Biochemist: The target is a type II secretion system protein GspE N-terminal domain-containing protein.

Its sequence is: MSVRNILFGQYLRKKGLITLEDTINARIMQIRHNAKIGHIAKKKGWLTEEEIDKVLIKQEEELKKFGEIALEDGLLTEAQIKELLKEQKDDYVYFGEALVKLGVLSEEEMLKQLKMFNAERLRNGTQPV

The starting minibinder is: GPEERRRQIAEIERHLRRAADTLRKEPGNPAAKQTVKYLAGVILTLAGPDNKDAQARVRRIVA

Predicted structure:
């Protein structure tokens, strides 16, 4: 899990807006969703399990989309990535979006809190999420 | 407190058991692999380095 997701989750918990269980469920949803494109690539015979695991590890570390990493690492062509994205409607589910999809926060409240969180980080010299 | 932390660990262990079961049934499932790693890490962070029982439980669950 990225440092940015950890910090936003901690911020929300400190404010009493989400629980630890909400954080766990949102993270599980995010993991399951963001792994779907790799599963499709495996089913097509385009990537091995080992290659998918490497891409997913990098995705967690770099906050990049699956296709971006697969292209950079020479694992898939642009045409293959385009085909995968036709089968998957969502590219990437962010942590805050997962909280909204789970019904833990409204979209309005999530966006408000994200703006406040990012503003506080900029004032303190840290990068926004 | 210590009782709430124990409850939280137990709840996360239930999630970990489900993800581990999925991984045993589908050893190449990337979502199950990531979920197991994540949940184990959360448990060990909550439990701390001195909690040998939690460490042993995690190892048994993911074995």
């Amino acid at each position: 899990m990225s440092v940015r997701n950890i910090l936003f989750g901690q911020y929300l918990r400190k404010k009493g807006l989400i629980t630890l269980e909400d954080t766990i469920n949102a993270r599980i949803m995010q993991i399951r969703h963001n792994a779907k494109i790799g599963h499709i690539a495996k089913k097509k015979g385009w990537l091995t399990e080992e290659e998918i695991d490497k891409v997913l590890i990098k995705q967690e570390e770099e906050l990049k989309k699956f296709g971006e990493i697969a292209l950079e690492d020479g694992l898939l062509t642009e045409a293959q990535i385009k085909e995968l994205l036709k089968e998957q409607k969502d590219d990437y589910v962010y942590f805050g979006e997962a909280l909204v999809k789970l019904g833990v926060l409204s979209e309005e409240e999530m966006l408000k809190q994200l703006k406040m969180f990012n503003a506080e980080r900029l004032r303190n010299g840290t990068q926004p999420v | 407190g210590p009782e709430e932390r124990r409850r939280q660990i137990a709840e996360i262990e239930r999630h970990l058991r489900r993800a581990a079961d999925t991984l045993r049934k589908e050893p190449g499932n990337p979502a199950a692999k990531q979920t197991v790693k994540y949940l184990a890490g959360v448990i060990l962070t909550l439990a701390g380095p001195d909690n040998k029982d939690a460490q042993a439980r995690v190892r048994r669950i993911v074995a």

The structures and binding outcomes here are all computed, and none is measured.

The first variant changes binder Gln8 to Arg and Ala32 to Gly. Gln8, in helix 1, rests against target Leu20, while Ala32, in helix 2, has no steady partner. Would the pair strengthen the binder's grip?

Structural biologist: No, the predicted grip is far weaker, and no reliable binding arrangement emerges. This variant alone cannot separate the two changes. The starting design remains the template, the best design so far, on which each variant is built.

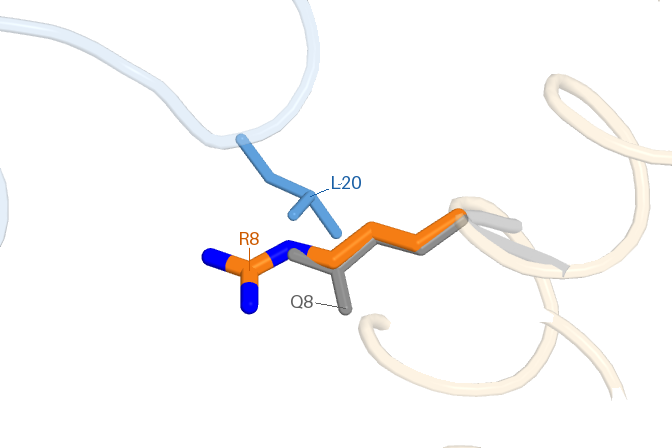
Binder Gln8 to Arg near target Leu20, overlaid on the template's pose, with the old side chain gray, the new one orange and target residues blue. Only one of the repeated predictions is pictured each time, with dashes for its possible hydrogen bonds; only those that persist from model to model count as bonds in the text.

Biochemist: Binder Gln34, in helix 2, lies against target Ile31 and Leu56. Can Gln34 to Lys be regarded as beneficial?

Structural biologist: No, it is predicted to be highly detrimental, leaving the binder's placement uncertain. A charged group is probably costly beside those hydrophobic side chains.

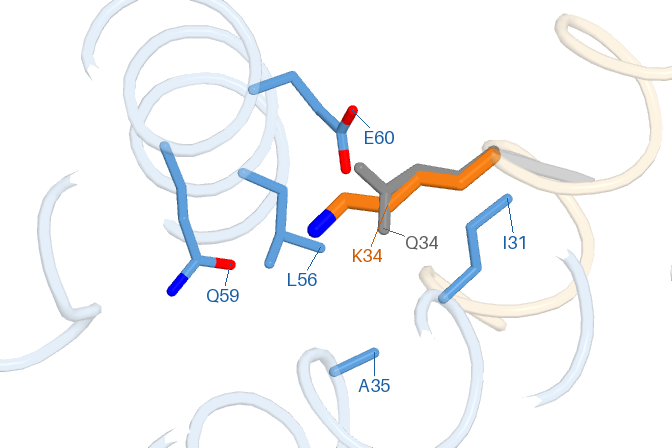
Binder Gln34 to Lys, overlaid on the template's pose, near target Ile31 and Leu56.

Biochemist: Take binder Gln8 to Arg alone, at the contact with target Leu20. Does that variant outperform the template?

Structural biologist: No, it underperforms badly in the prediction, again without a dependable placement. Arginine is therefore damaging even without the glycine. Its size or positive charge may suit this spot poorly.

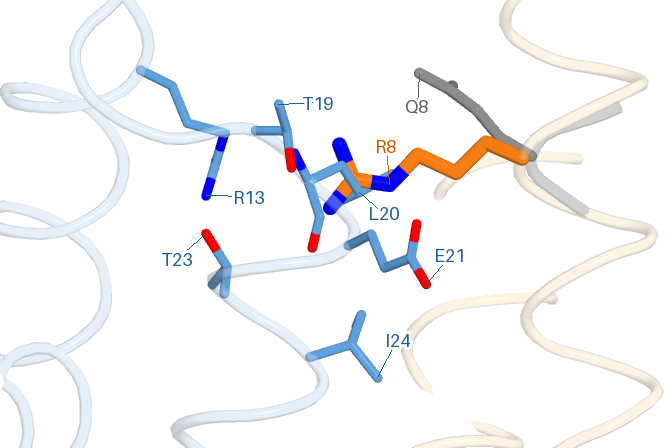
Binder Gln8 to Arg, overlaid on the template's pose, near target Arg13, Leu20 and Glu21.

Biochemist: Binder Glu11, in helix 1, sits against target Glu21, which is also negative. Would Glu11 to Phe strengthen the grip?

Structural biologist: Yes, it greatly strengthens predicted binding. The ring lies against target Glu21 and also reaches Ile24. It probably helps both by removing charge repulsion and by covering hydrophobic surface. This variant becomes the template.

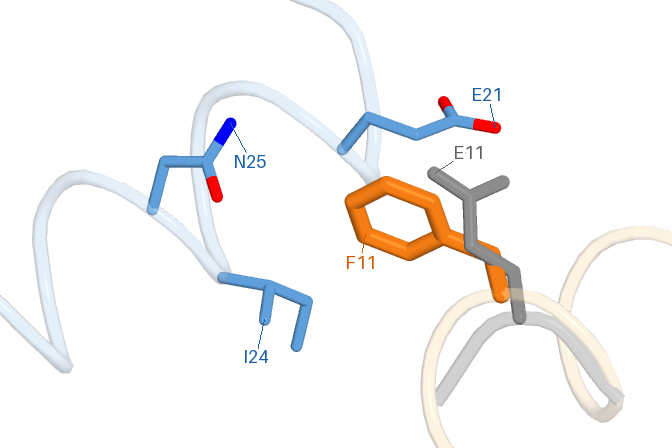
Binder Glu11 to Phe beside target Glu21, Ile24 and Asn25.

Biochemist: Binder Lys33, in helix 2, forms a salt bridge with target Asp53. Can Lys33 to Ala be considered beneficial?

Structural biologist: No, it is expected to be very detrimental, and the binder finds no convincing position. Alanine cannot pair with the aspartate, which suggests that the bridge is an important anchor.

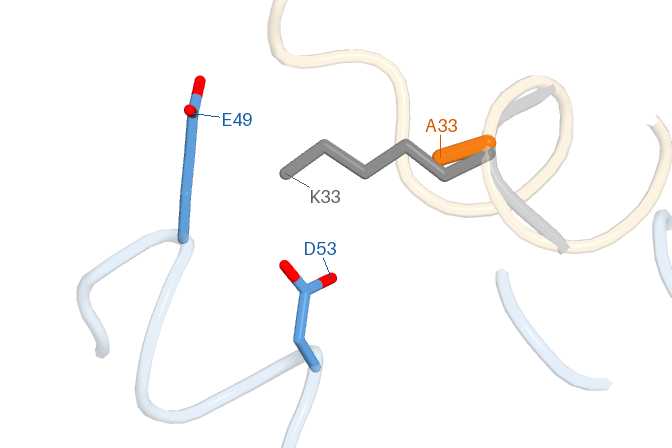
Binder Lys33 to Ala, overlaid on the template's pose, near target Glu49 and Asp53.

Biochemist: Binder Tyr38, also in helix 2, spans target Ile24, Arg27 and Ile31. Does the Tyr38 to Met variant outperform the template?

Structural biologist: No, its modelled binding is far poorer. Methionine keeps only the contact with target Arg27, and the binder shifts. A flexible chain apparently cannot replace the broad ring across those isoleucines.

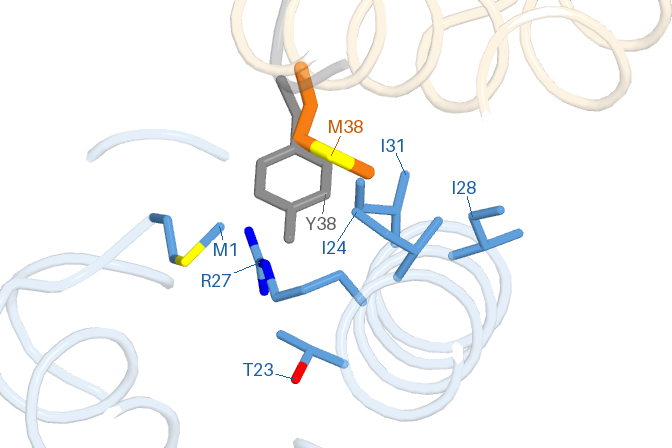
Binder Tyr38 to Met beside target Ile24, Arg27 and Ile31.

Biochemist: Binder Phe11 meets target Glu21 and Ile24, while Gly28, in the binder's loop, grazes target Lys42 and Glu49. Would Phe11 to Thr with Gly28 to Lys tighten the grip?

Structural biologist: No, the computed grip weakens sharply. Lys28 reaches target Glu49, but Thr11 only brushes target Glu21, and binder Tyr38 and Leu39 both lose target Ile24. Losing the ring plausibly loosens that hydrophobic cluster, though the loop change could contribute.

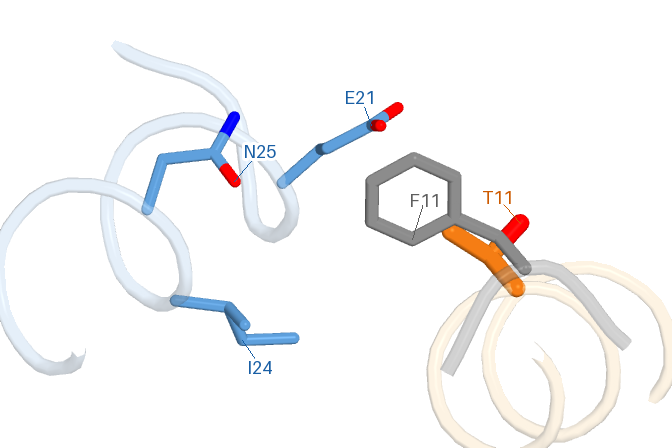
Binder Phe11 to Thr beside target Glu21, Ile24 and Asn25.

Biochemist: Binder Ile12, in helix 1, presses against target Ile24. Can Ile12 to Ala be regarded as beneficial?

Structural biologist: Yes, it is predicted to be beneficial, and it joins the template. Ala12 hardly reaches target Ile24, and binder Leu39 eases away from that residue, while binder Leu46 gains contact with target Leu20. The smaller side chain may let the helices settle differently against the target.

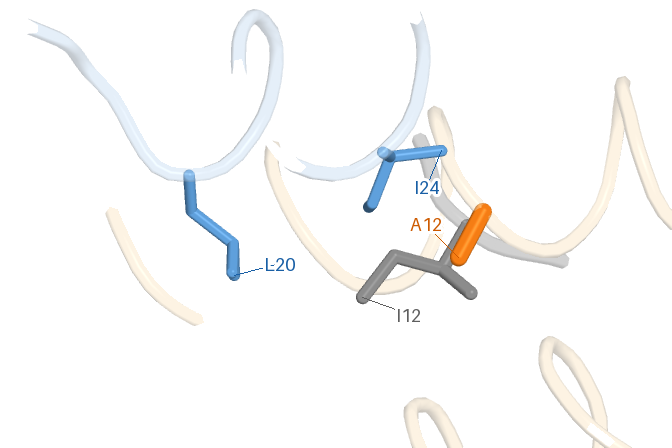
Binder Ile12 to Ala beside target Leu20 and Ile24.

Biochemist: Binder Leu39, in helix 2, now just skims target Ile24 and Ile28. Does the Leu39 to Lys variant outperform the template?

Structural biologist: No, it is predicted to underperform severely, with no trustworthy arrangement of the complex. Even a lightly contacting position may be unable to carry a charge when it faces hydrophobic surface.

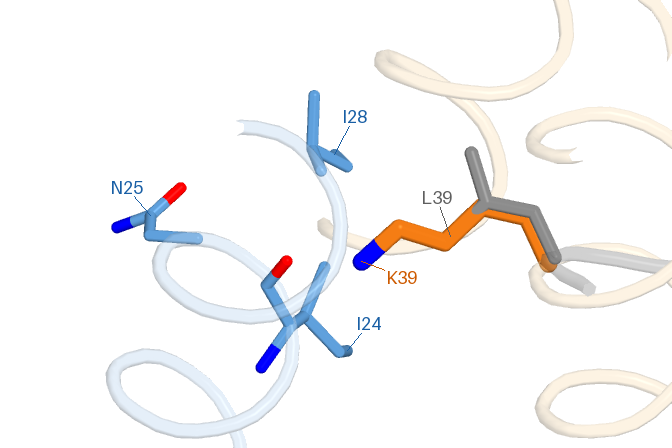
Binder Leu39 to Lys, overlaid on the template's pose, near target Ile24, Asn25 and Ile28.

Biochemist: Binder Gln8 contacts target Leu20, and binder Phe11 covers target Glu21, Ile24 and Asn25. Would Gln8 to Lys with Phe11 to Glu strengthen binding?

Structural biologist: No, predicted binding is much weaker, and the binder cannot be placed with confidence. Glutamate presumably restores the repulsion with target Glu21 while giving up the ring's contacts, but the lysine's share is not isolated here.

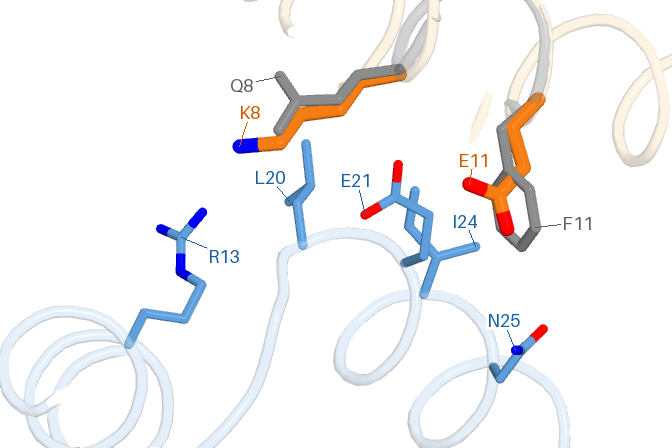
Binder Phe11 to Glu and Gln8 to Lys, overlaid on the template's pose, near target Leu20, Glu21 and Ile24.

Biochemist: Binder Asp21, in helix 1, has no consistent target contact, and binder Leu46, in helix 2, leans on target Leu20. Can Asp21 to Ser with Leu46 to Thr be counted as beneficial?

Structural biologist: Yes, the pair benefits modelled binding, and both changes enter the template. Ser21 still has no steady partner, and Thr46 only grazes target Leu20. Elsewhere, binder Glu26 gains a hydrogen bond to target His39, binder Lys33 adds a salt bridge to target Glu49, and binder Leu39 returns to target Ile24. Binder His15 loses a hydrogen bond to target Asn25, and binder Gln34 leaves target Leu56. The new pairings may outweigh the losses, but neither change can be credited alone.

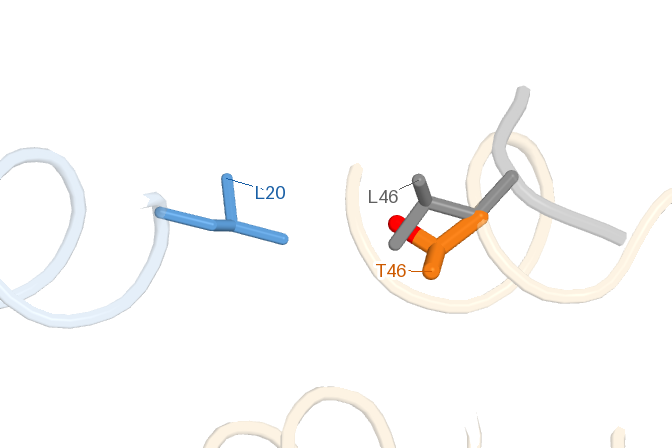
Binder Leu46 to Thr beside target Leu20.

Biochemist: Binder Asn29, in the loop, brushes target His39, and binder Gln34 rests on target Ile31. Does a variant with Asn29 to Arg and Gln34 to Ser outperform the template?

Structural biologist: No, it falls far behind in the prediction. Arg29 finds no stable partner, and Ser34 scarcely reaches target Ile31. Binder Gly28 gains a backbone hydrogen bond to target Lys42, and binder Tyr38 picks up target Ile31. However, binder Glu26, Lys33 and Leu39 lose their hydrogen bond, salt bridge and packing with target His39, Asp53 and Ile24, respectively. Those losses may explain the drop, whichever change causes them.

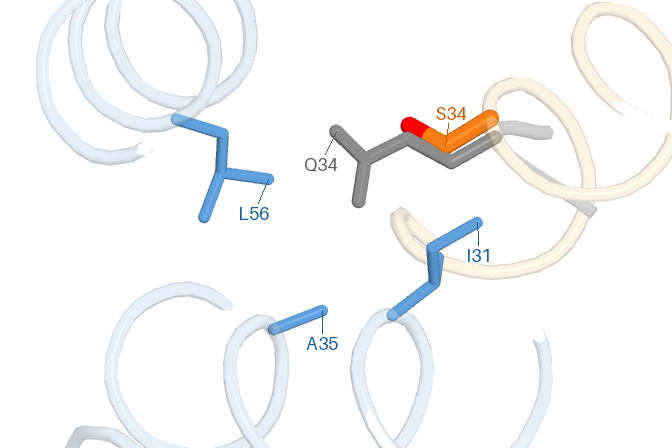
Binder Gln34 to Ser beside target Ile31, Ala35 and Leu56.

Biochemist: Would binder Gln8 to Lys by itself, where glutamine meets target Leu20, strengthen the grip?

Structural biologist: No, it greatly weakens the predicted grip. Lys8 touches target Leu20 and Glu21, binder Gln34 regains target Leu56, and binder Leu39 trades target Ile24 for Ile28. Binder Glu26 loses its bond to target His39, and binder Val42 loses target Leu20. Together with the arginine result, this suggests that a long, positive side chain here disturbs the wider fit.

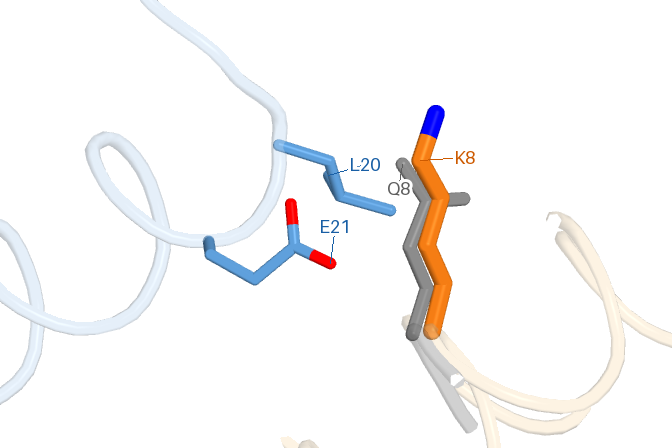
Binder Gln8 to Lys beside target Leu20 and Glu21.

Biochemist: Can binder Gln34 to Asp, at the contact with target Ile31, be regarded as beneficial?

Structural biologist: No, it is computed to be strongly detrimental. Asp34 still touches target Ile31, though binder Glu26 loses its hydrogen bond to target His39. Since lysine also fares badly, charge of either sign seems unwelcome here.

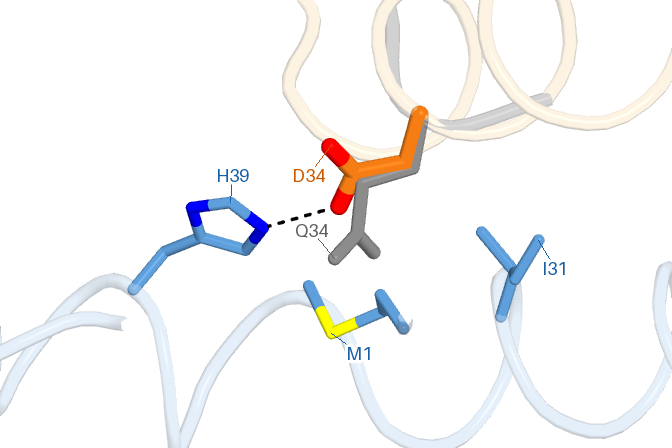
Binder Gln34 to Asp near target Met1, Ile31 and His39, with the template overlaid on the variant's pose.

Biochemist: At that same contact with target Ile31, does the binder's Gln34 to Phe variant outperform the template?

Structural biologist: No, they are predicted to perform alike, so glutamine stays. The ring keeps target Ile31 and adds Asp53, Leu56 and Ile57. The site appears to tolerate a large neutral residue, but the contacts do not explain why the extra packing brings no gain.

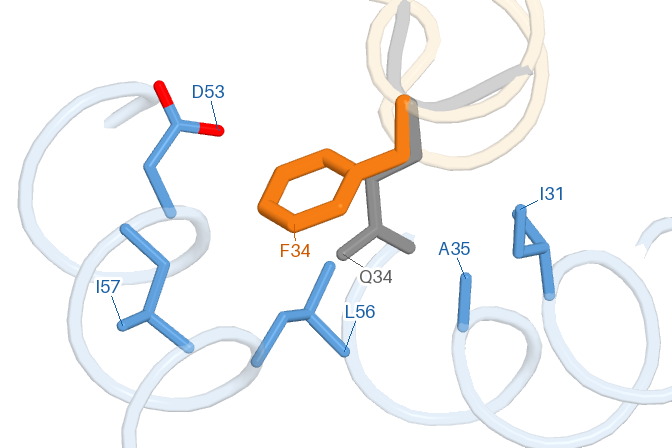
Binder Gln34 to Phe beside target Ile31, Asp53, Leu56 and Ile57.

Biochemist: Binder Arg7, in helix 1, lightly contacts target Glu21, while binder Phe11 covers target Glu21, Ile24 and Asn25. Would Arg7 to Ala with Phe11 to Leu strengthen binding?

Structural biologist: No, expected binding weakens. Ala7 has no steady contact, and Leu11 keeps only target Glu21. Binder His15 gains contact with target Ile24 as binder Val42 loses it. Reduced coverage at position 11 is a possible cause, though the pair alone cannot establish that.

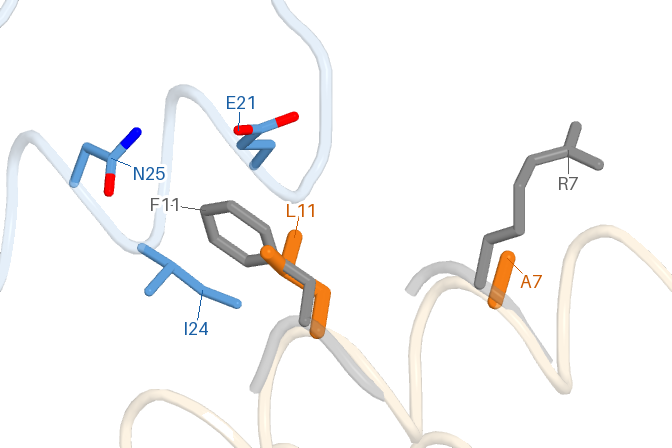
Binder Phe11 to Leu and Arg7 to Ala beside target Glu21, Ile24 and Asn25.

Biochemist: Can binder Phe11 to Leu alone, replacing the ring over target Glu21, Ile24 and Asn25, be considered beneficial?

Structural biologist: No, it is predicted to be detrimental even with binder Arg7 retained. Leu11 again keeps only target Glu21. Binder His15 gains target Ile24, while binder Val42 loses target Leu20 and Ile24. Hydrophobicity alone seems insufficient, and the ring's breadth probably matters.

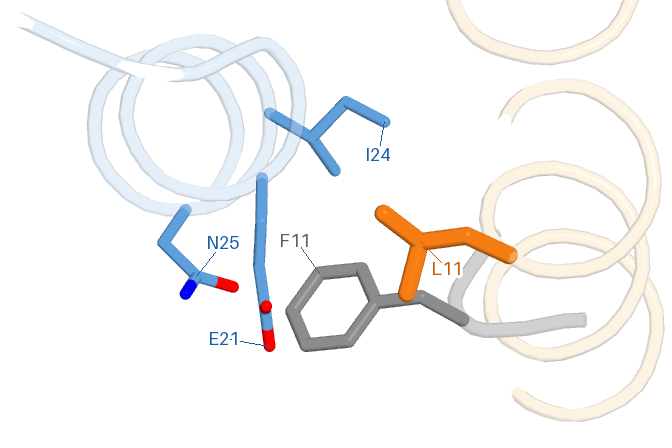
Binder Phe11 to Leu beside target Glu21, Ile24 and Asn25.

Biochemist: Which design ranks best overall?

Structural biologist: The template carrying Glu11 to Phe, Ile12 to Ala, Asp21 to Ser and Leu46 to Thr. Its predicted binding is far better than the starting design's, and its interface is modelled with confidence.

Its sequence is: GPEERRRQIAFAERHLRRAASTLRKEPGNPAAKQTVKYLAGVILTTAGPDNKDAQARVRRIVA

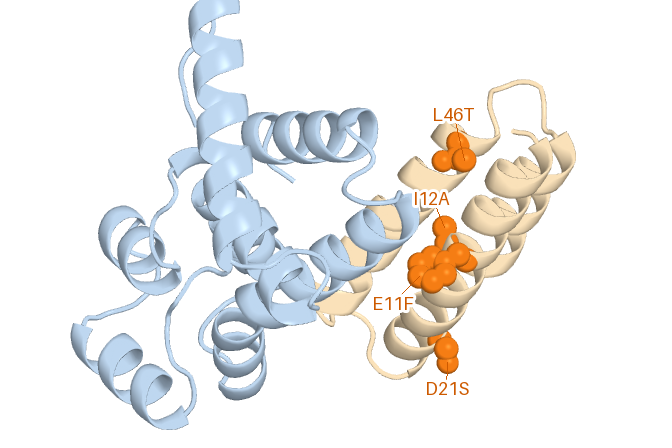
The whole final complex, with the target pale blue, the binder pale orange and the side chains that differ from the start as orange spheres.

Biochemist: What does this target want from a binder?

Structural biologist: The predictions favor covering the target's hydrophobic stripe of Leu20, Ile24, Ile28 and Ile31. Aromatic rings do best at binder positions 11 and 38, with Phe11 over target Glu21, Ile24 and Asn25, and Tyr38 over target Ile24 and Arg27. Binder Leu39 and Val42 add hydrophobic contact, while binder His15 and Thr35 meet target Ile28. Alanine is preferred to isoleucine at binder position 12.

They also favor a positive residue at binder position 33, where lysine pairs with target Glu49 and Asp53, alongside the hydrogen bond from binder Glu26 to target His39. Binder Ser21 and Thr46 are supported only as a pair. Neutral glutamine suits binder position 8, and either glutamine or phenylalanine suits 34.

On the binder, the predictions argue against positive charge at 8 or 39, either charge at 34, an acid at 11, removing the lysine at 33, and replacing the rings at 11 or 38 with smaller side chains.